Scientist: Our target is a DUF7716 domain-containing protein from Pseudomonadota. The site spans helices, strands and loops, mixing acidic and hydrophobic residues, and the binder is an antibody Fv.

Target: MATAPRRLPNEFASTMRLLDAISDLSNLNDNDTIFARKPWTHQSEACVAPLDRESRVPEAIKKLGLDYFLEVSVANEILAVFGERTPTIDEVCELILFYAENDAFPEWIFPSSS

Starting design: VH: QVQLQESGPGLVKPSETLSLTCTVSGFLVRRYFWHWVRQAPGKGLEWLGVIGPGGRTHYNTPFTSRLTISVDTSKNQFSLKLSSVTAADTAVYYCARRQRTYFGHWGQGTLVTVSS VL: EIVLTQSPDFQSVTPKEKVTITCRASQSVSKWLHWYQQKPDQSPKLLIKHTALLESGIPSRFSGSGSGTDFTLTINSLEAEDAATYYCQQLSKGPLTFGQGTKLEIK

Predicted starting complex, target first:
């Protein structure tokens, strides 16, 4: 897989689908944050960039109407809930969207009680 | 409305196992990362470990051989067991809920004294 | 392990003064550095997350700045109720660590 340069911060912000950022998580910089337009869905317009010097949403990204979604490092950490199982991209998206909204894991991630 | 409350014996004899429970209200314990942090008298905060969804744990290096963190979803509790205690384990023990990379919710703390 | 070293360990302060506490990380923690206040006989309370973002309900006299390895907590006009011990904390890379604490007392 070819590595592409990361998007330059705030000055040249261009967007992708949130699904694309989530699908590329392993190649994103752990120091970056995902920003996305609400309401959040896998099709939401999104951008990946560092926070600004004041630890806030960069002004260029705010002007695109994108909100603070989830830290790349946190997104990668929560994927460990799948353990050795290989999740589908839909499962990954549902988990990450739910966690960004709720700071919590969704119930469907857990096996049925028995 | 989240409340965390530590409970357990306040006095533990050396070489025995320190056992504490954190009772959680306002949130389902299975849905979050839960941490234990302790503070020896007059000292700073020391991270002990975390339990996450699915029962996955990670312990601070000095405690890997002695520490067990577990969850009881039916009681909405998570617990700490620290084996082979010494006087150095005397501390106030806090449970905490992690949000992203920080702790927004803490229990009130419970003092455990290790003494003969 | 990332070691967080605070300075000073202790400071005796007068109300209305500006107080600055520093936290230095042994490796970069990016922006994932947080500050807590602990009053005597109380549990820690989150003040500032992500270096500079005030937690809801925290007075605006508290502010934070920094990046990478060097971070600062500032109290712009100290009040008597701010007498407490302050801790920085990181979880950029495991294990999670706290600074050793900075105790502020009123003169």
């Amino acid at each position: 897989m070819a590595t592409a340069p990361r998007r330059l911060p705030n000055e040249f912000a261009s967007t992708m689908r949130l699904l694309d950022a989530i699908s590329d998580l392993s190649n994103l910089n752990d120091n970056d944050t995902i920003f996305a337009r609400k309401p959040w869905t896998h099709q939401s317009e999104a951008c990946v960039a560092p926070l600004d010097r004041e630890s806030r949403v960069p002004e260029a990204i705010k002007k695109l109407g994108l909100d603070y979604f989830l830290e790349v490092s946190v997104a990668n950490e929560i994927l460990a809930v799948f353990g050795e199982r290989t999740p589908t991209i839909d499962e990954v998206c549902e988990l990450i969207l739910f966690y960004a909204e709720n700071d919590a894991f969704p119930e469907w991630i857990f096996p049925s009680s028995s | 409305q989240v409340q965390l409350q530590e409970s357990g014996p306040g006095l533990v004899k050396p070489s025995e196992t320190l056992s504490l429970t954190c009772t959680v209200s306002g949130f389902l314990v299975r849905r979050y990362f839960w941490h234990w942090v302790r503070q020896a008298p007059g000292k700073g905060l020391e991270w002990l470990g975390v339990i996450g969804p699915g029962g996955r744990t990670h312990y601070n290096t000095p405690f890997t051989s002695r520490l067990t963190i577990s969850v009881d979803t039916s009681k909405n509790q998570f617990s700490l067991k620290l084996s082979s205690v010494t006087a150095a384990d005397t501390a106030v023990y806090y449970c905490a809920r992690r949000q992203r990379t920080y702790f927004g919710h803490w229990g009130q703390g419970t003092l455990v004294t290790v003494s003969s | 392990e990332i070691v967080l070293t605070q300075s000073p360990d202790f400071q005796s302060v007068t109300p209305k003064e500006k107080v600055t506490i520093t936290c230095r990380a042994s490796q970069s923690v990016s922006k994932w550095l947080h500050w807590y206040q602990q009053k005597p006989d109380q549990s820690p309370k989150l003040l500032i997350k992500h270096t500079a973002l005030l937690e809801s309900g925290i007075p605006s006299r508290f502010s934070g700045s920094g990046s990478g390895t060097d971070f600062t907590l500032t109290i712009n006009s100290l009040e008597a109720e701010d007498a407490a011990t302050y801790y920085c904390q990181q979880l950029s890379k495991g294990p999670l660590t706290f600074g050793q604490g900075t105790k502020l007392e009123i003169k």

Colleague: Every structure, gain, loss and tie we discuss is computed rather than measured. Numbering runs sequentially along each chain. Binder residues are marked heavy or light; the rest are the target's.

Scientist: Heavy Gly54 only grazes Phe110. If we make heavy G54L, do we lose affinity?

Colleague: No, we are predicted to gain it. Leucine rests against Val81 and Phe110, probably covering hydrophobic surface that glycine leaves exposed. This becomes the baseline, the best design so far, on which the next round builds.

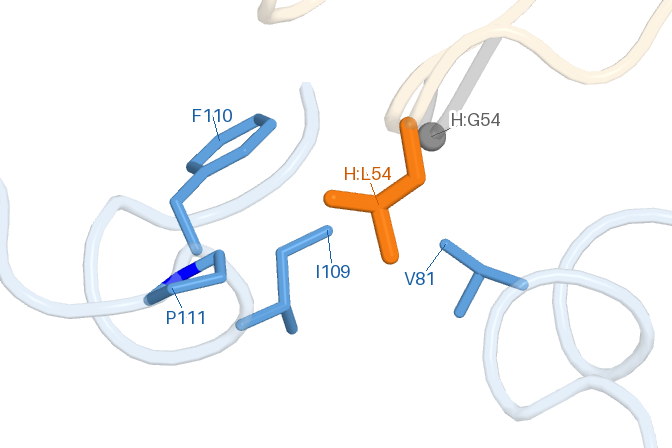
Heavy G54L near Val81, Ile109 and Phe110, with the old residue gray, the new one orange and target residues blue. Dashes in these pictures mark polar contacts in a single prediction; the description keeps to bonds found in a majority of the models.

Scientist: Heavy Phe33 lies against Glu77, Ile78 and Phe105. How does heavy F33L compare with the baseline?

Colleague: Its predicted affinity falls short, so phenylalanine stays. Leucine reaches only Phe105, suggesting that the larger ring is needed to span this patch.

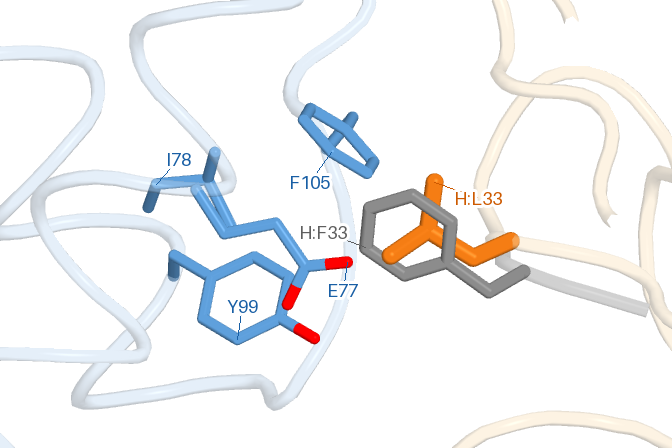
Heavy F33L with target Glu77, Ile78, Tyr99 and Phe105.

Scientist: Heavy Arg31 pairs with Glu107, heavy Arg100 with Glu71 and Asp103, and light Leu53 touches Ser55. How would you describe the combined impact of heavy R31Q, heavy R100Y and light L53I on binding?

Colleague: Strongly negative, the predictions say, so none is kept. No reliable placement emerges for the new residues. Removing positive charges facing acidic residues is a plausible cause, but this round cannot separate the substitutions.

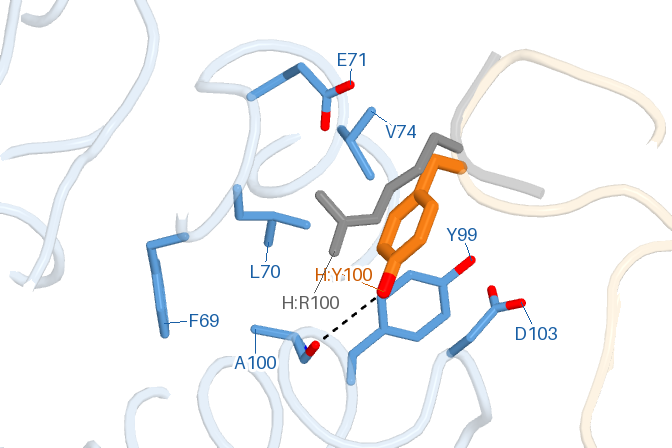
Heavy R100Y with target Glu71, Val74 and Asp103.

Scientist: Besides heavy Arg100's salt bridges, heavy Arg30 pairs with Glu107, and light Lys31 hydrogen-bonds to the Asp52 and Arg53 backbone. I'm tempted to drop the combination of heavy R30Y, heavy R100N and light K31N. Would I miss a better binder?

Colleague: No, drop it; predicted binding declines sharply. The new contacts are too uncertain to describe. Each substitution removes a positive charge, which may suit this acidic site poorly.

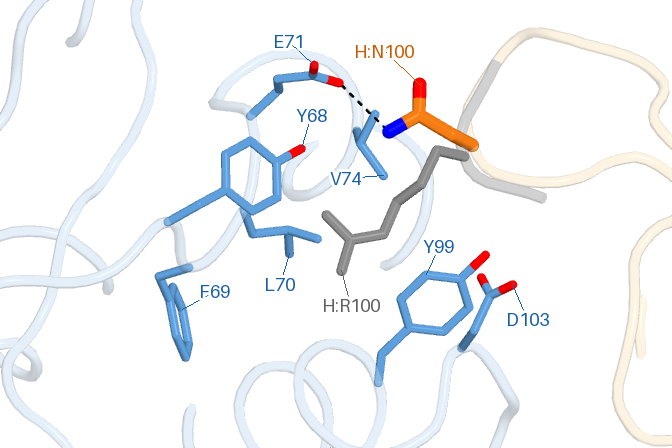
Heavy R100N with target Phe69, Glu71 and Asp103.

Scientist: Heavy Pro53 nestles against Phe105 and Phe110. True or false: heavy P53V strengthens binding.

Colleague: False; modelled binding gets much weaker, and proline stays. Valine keeps those partners and adds Val81, so contacts don't explain the loss. Perhaps proline's rigid ring holds the loop in shape.

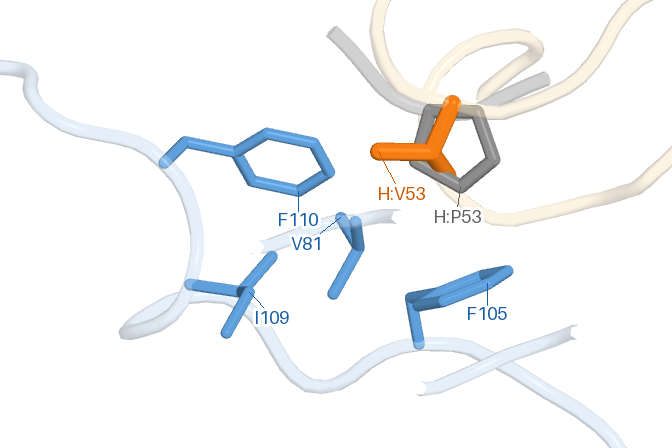
Heavy P53V with target Val81, Phe105 and Phe110.

Scientist: Light Ser30 sits against Asn31. Is light S30G tolerated without loss of affinity?

Colleague: Yes, and predicted affinity even improves, making this the baseline. Glycine hardly meets Asn31, but heavy Phe33 gains Val81, and heavy Pro53 gains Val81 and Ile109. Heavy Tyr32 loses Asp103, and light His50 loses Tyr68. The antibody may be settling differently against the hydrophobic patch.

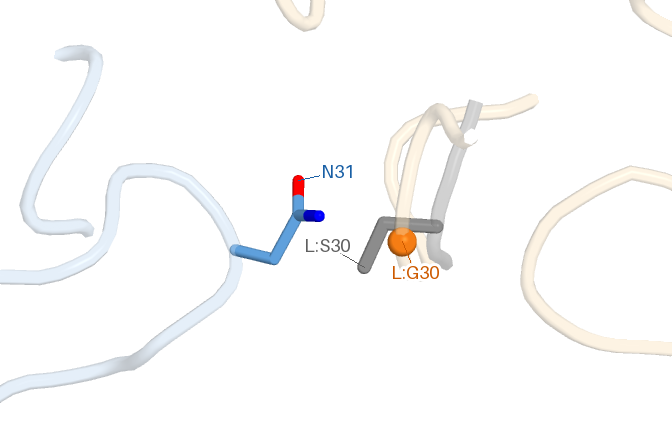
Light S30G with target Asn31.

Scientist: Heavy Arg56 touches Gly83. If we make heavy R56I, do we lose affinity?

Colleague: No, computed affinity is about level, and the baseline stands. Isoleucine meets Ala80 and Val81, but heavy Phe33 and heavy Pro53 lose their newly gained contacts, possibly cancelling any benefit.

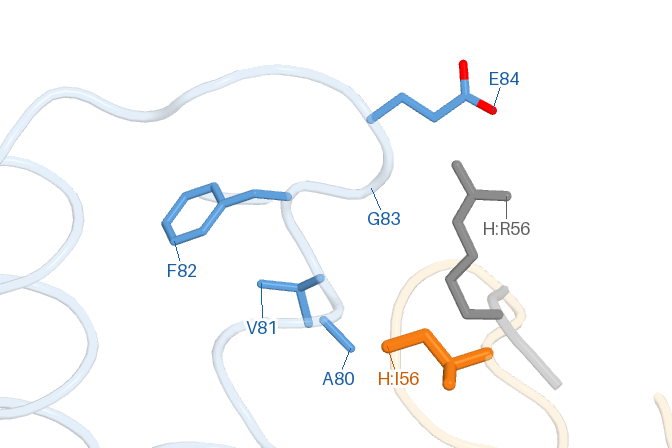
Heavy R56I with target Ala80, Val81 and Gly83.

Scientist: Heavy Leu54 now contacts Val81, Phe82, Ile109 and Phe110. How does heavy L54W compare with the baseline?

Colleague: It falls far short in predicted affinity, so leucine stays. Tryptophan retains only Val81. This spot seems to reward a medium hydrophobic side chain while accommodating a bulky ring poorly.

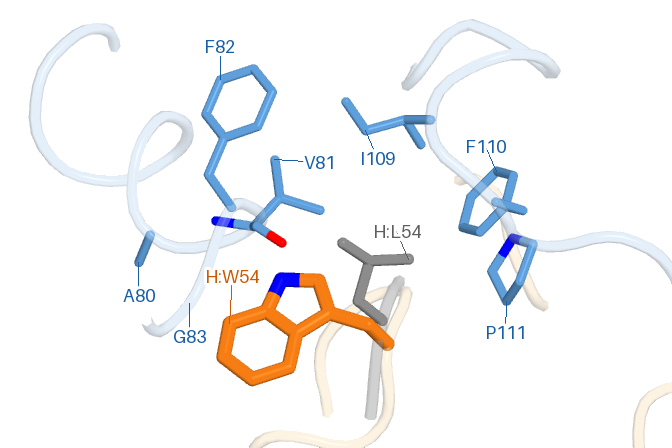
Heavy L54W with target Val81, Phe82, Ile109 and Phe110.

Scientist: Light Trp32 lies against Asn31, Leu51 and Glu71 and hydrogen-bonds to Asp30's backbone. What is the impact of light W32N on binding?

Colleague: Negative, by prediction, so we keep tryptophan. Asparagine merely brushes Glu71 and Ser73, and is probably too small to cover the same surface or reach that backbone.

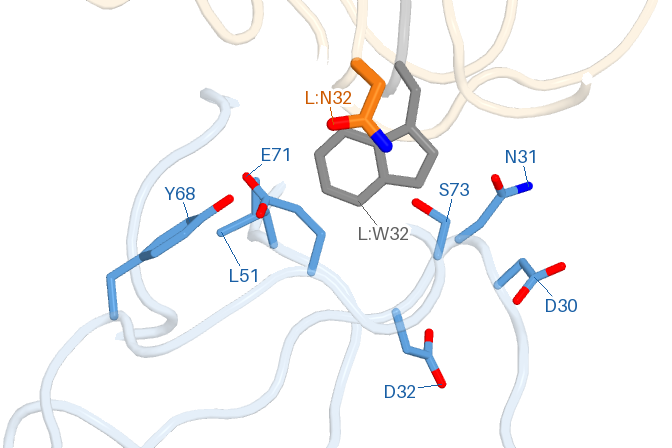
Light W32N with target Asp30, Asn31, Leu51 and Glu71.

Scientist: Heavy Tyr32 touches Ala104, light Lys31 contacts Leu51 and Arg53's backbone, and light Leu91 has no consistent partner. Would dropping the combination of heavy Y32F, light K31R and light L91Y mean missing a better binder?

Colleague: No, it is expected to bind about the same, and the baseline stands. Heavy Phe32 keeps Ala104, light Arg31 adds hydrogen bonds to Ser55 and Asp52's backbone, and light Tyr91 bonds to Glu77. These bonds may only repay the cost of displacing water.

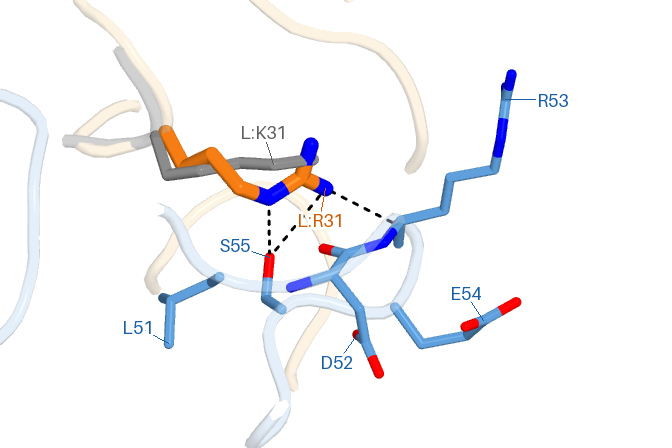
Light K31R with target Leu51, Asp52, Arg53 and Ser55.

Scientist: Heavy Arg100 bridges Glu71 and Asp103, touches Leu70 and Val74, and bonds to Ala100's backbone. True or false: heavy R100N alone strengthens binding.

Colleague: False; predicted binding gets much weaker, so we discard it. Asparagine has no dependable placement, probably lacking both the reach and the charge for those acids. This substitution could suffice to explain the loss in the earlier round containing it.

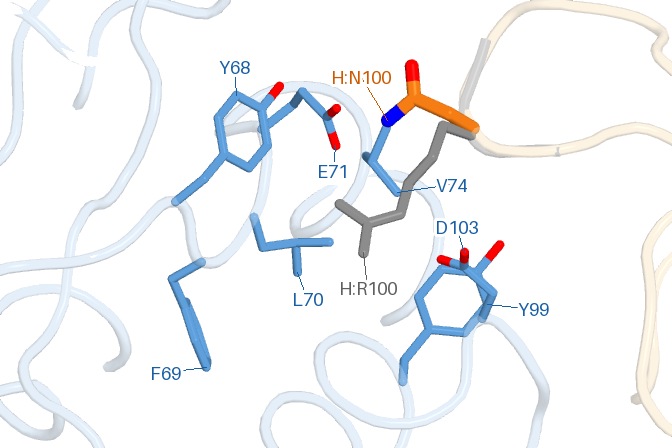
Heavy R100N laid onto the earlier design's pose, with target Glu71, Val74 and Asp103.

Scientist: At that same arginine between Glu71 and Asp103, is heavy R100K tolerated without loss of affinity?

Colleague: No, much predicted affinity is lost, and arginine stays. Lysine holds Asp103 and Ala100 but loses Leu70, Glu71 and Val74. Charge alone seems insufficient; arginine's broad guanidinium group can bond in several directions at once.

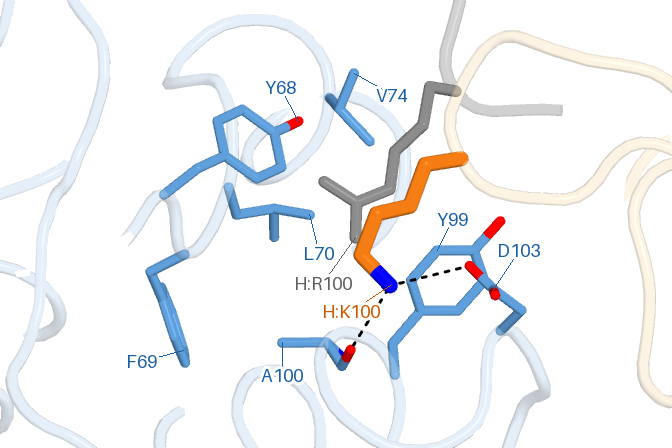
Heavy R100K with target Tyr68, Ala100 and Asp103.

Scientist: Heavy Arg31 makes a salt bridge with Glu107 and a backbone-to-backbone hydrogen bond with Phe105. If we make heavy R31H, do we lose affinity?

Colleague: No, modelled affinity is roughly kept, and the baseline is unchanged. Histidine preserves the backbone bond and hydrogen-bonds to Glu107, suggesting that this salt bridge is replaceable.

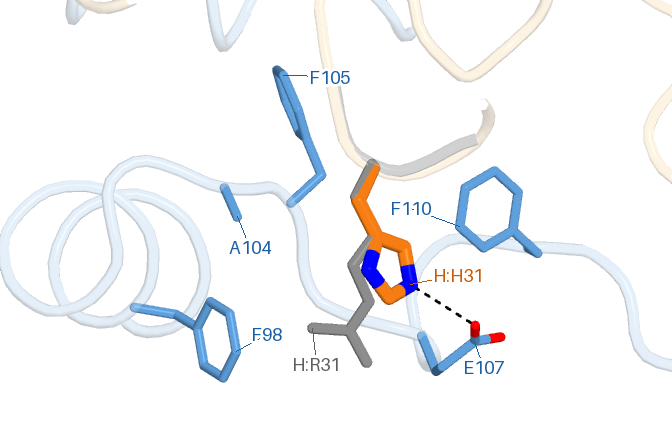
Heavy R31H with target Phe105 and Glu107.

Scientist: Light Val29 only skims Asn31. How does light V29I compare with the baseline?

Colleague: It matches closely in predicted affinity, so valine stays. Isoleucine is just as marginal to Asn31, so its extra carbon probably buries little target surface.

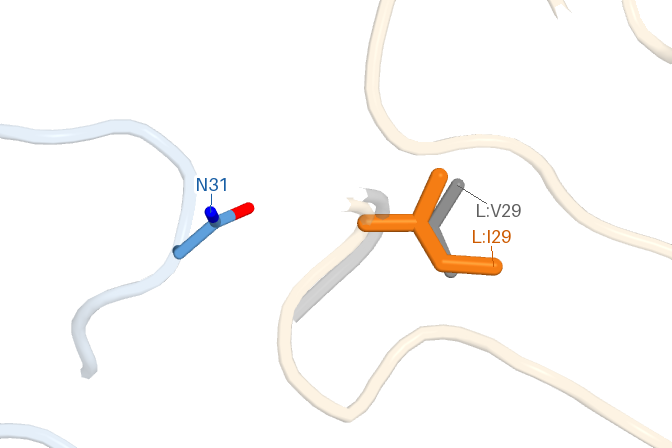
Light V29I with target Asn31.

Scientist: Heavy Gly52 and light Gly94 lack stable target contacts, while heavy Thr101 grazes Ser73 and Val74. How would you describe the combined impact of heavy G52L, heavy T101N and light G94L on binding?

Colleague: Positive, according to the predictions, and all join the baseline. Heavy Leu52 brushes Glu77, Ala80, Val81 and Phe105, heavy Asn101 settles against Val74, and light Leu94 just reaches Glu77. Elsewhere, heavy Phe33 gains Tyr99 and light Ser28 bonds to Asn31, though heavy Phe33 loses Val81 and heavy Leu54 loses Phe82 and Ile109. Filling gaps may help, but no single substitution can take the credit.

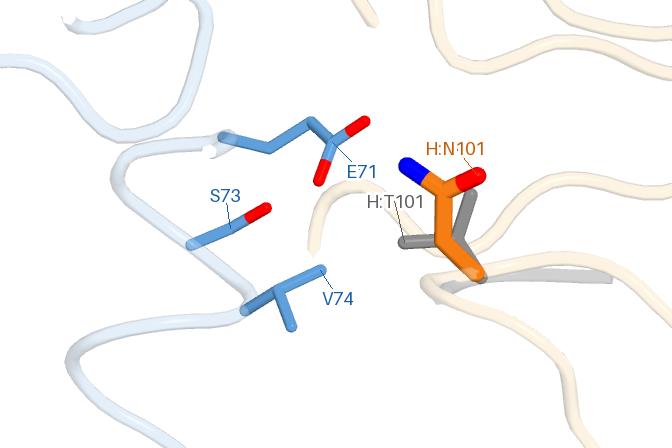
Heavy T101N with target Glu71, Ser73 and Val74.

Scientist: Which design is best overall?

Colleague: The one carrying heavy G52L, G54L and T101N with light S30G and G94L. It is predicted to bind far better than the start, with a confidently modelled interface.

Final design: VH: QVQLQESGPGLVKPSETLSLTCTVSGFLVRRYFWHWVRQAPGKGLEWLGVILPLGRTHYNTPFTSRLTISVDTSKNQFSLKLSSVTAADTAVYYCARRQRNYFGHWGQGTLVTVSS VL: EIVLTQSPDFQSVTPKEKVTITCRASQSVGKWLHWYQQKPDQSPKLLIKHTALLESGIPSRFSGSGSGTDFTLTINSLEAEDAATYYCQQLSKLPLTFGQGTKLEIK

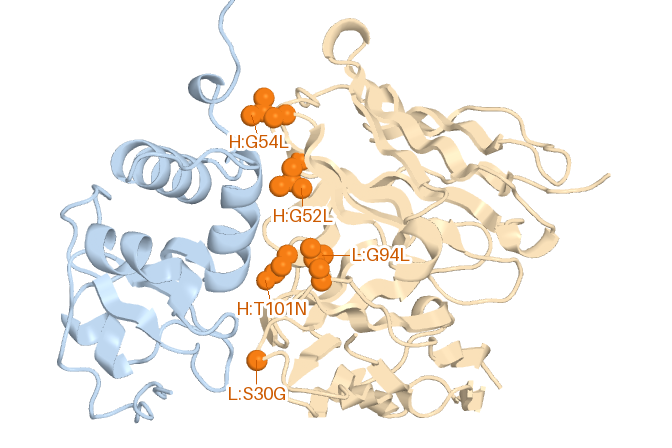
The final complex, with the target pale blue, the binder pale orange and side chains that differ from the start as orange spheres.

Scientist: So what does this target want from a binder?

Colleague: The predictions favor arginine at heavy 100, spanning Glu71 and Asp103. Heavy Arg30 and heavy Arg31 pair with Glu107 and heavy Arg98 with Glu77, although histidine serves about equally at heavy 31. Around Val81, Phe105 and Phe110, they favor fitted hydrophobic shapes: phenylalanine at heavy 33, proline at heavy 53 and leucine at heavy 54. They also prefer a broad tryptophan at light 32, glycine at light 30 and, as a set, leucines at heavy 52 and light 94 with asparagine at heavy 101.

They argue against replacing heavy Arg100, even with lysine, shrinking heavy Phe33 or light Trp32, and putting valine at heavy 53 or tryptophan at heavy 54. Extra contacts alone do not ensure better predicted binding.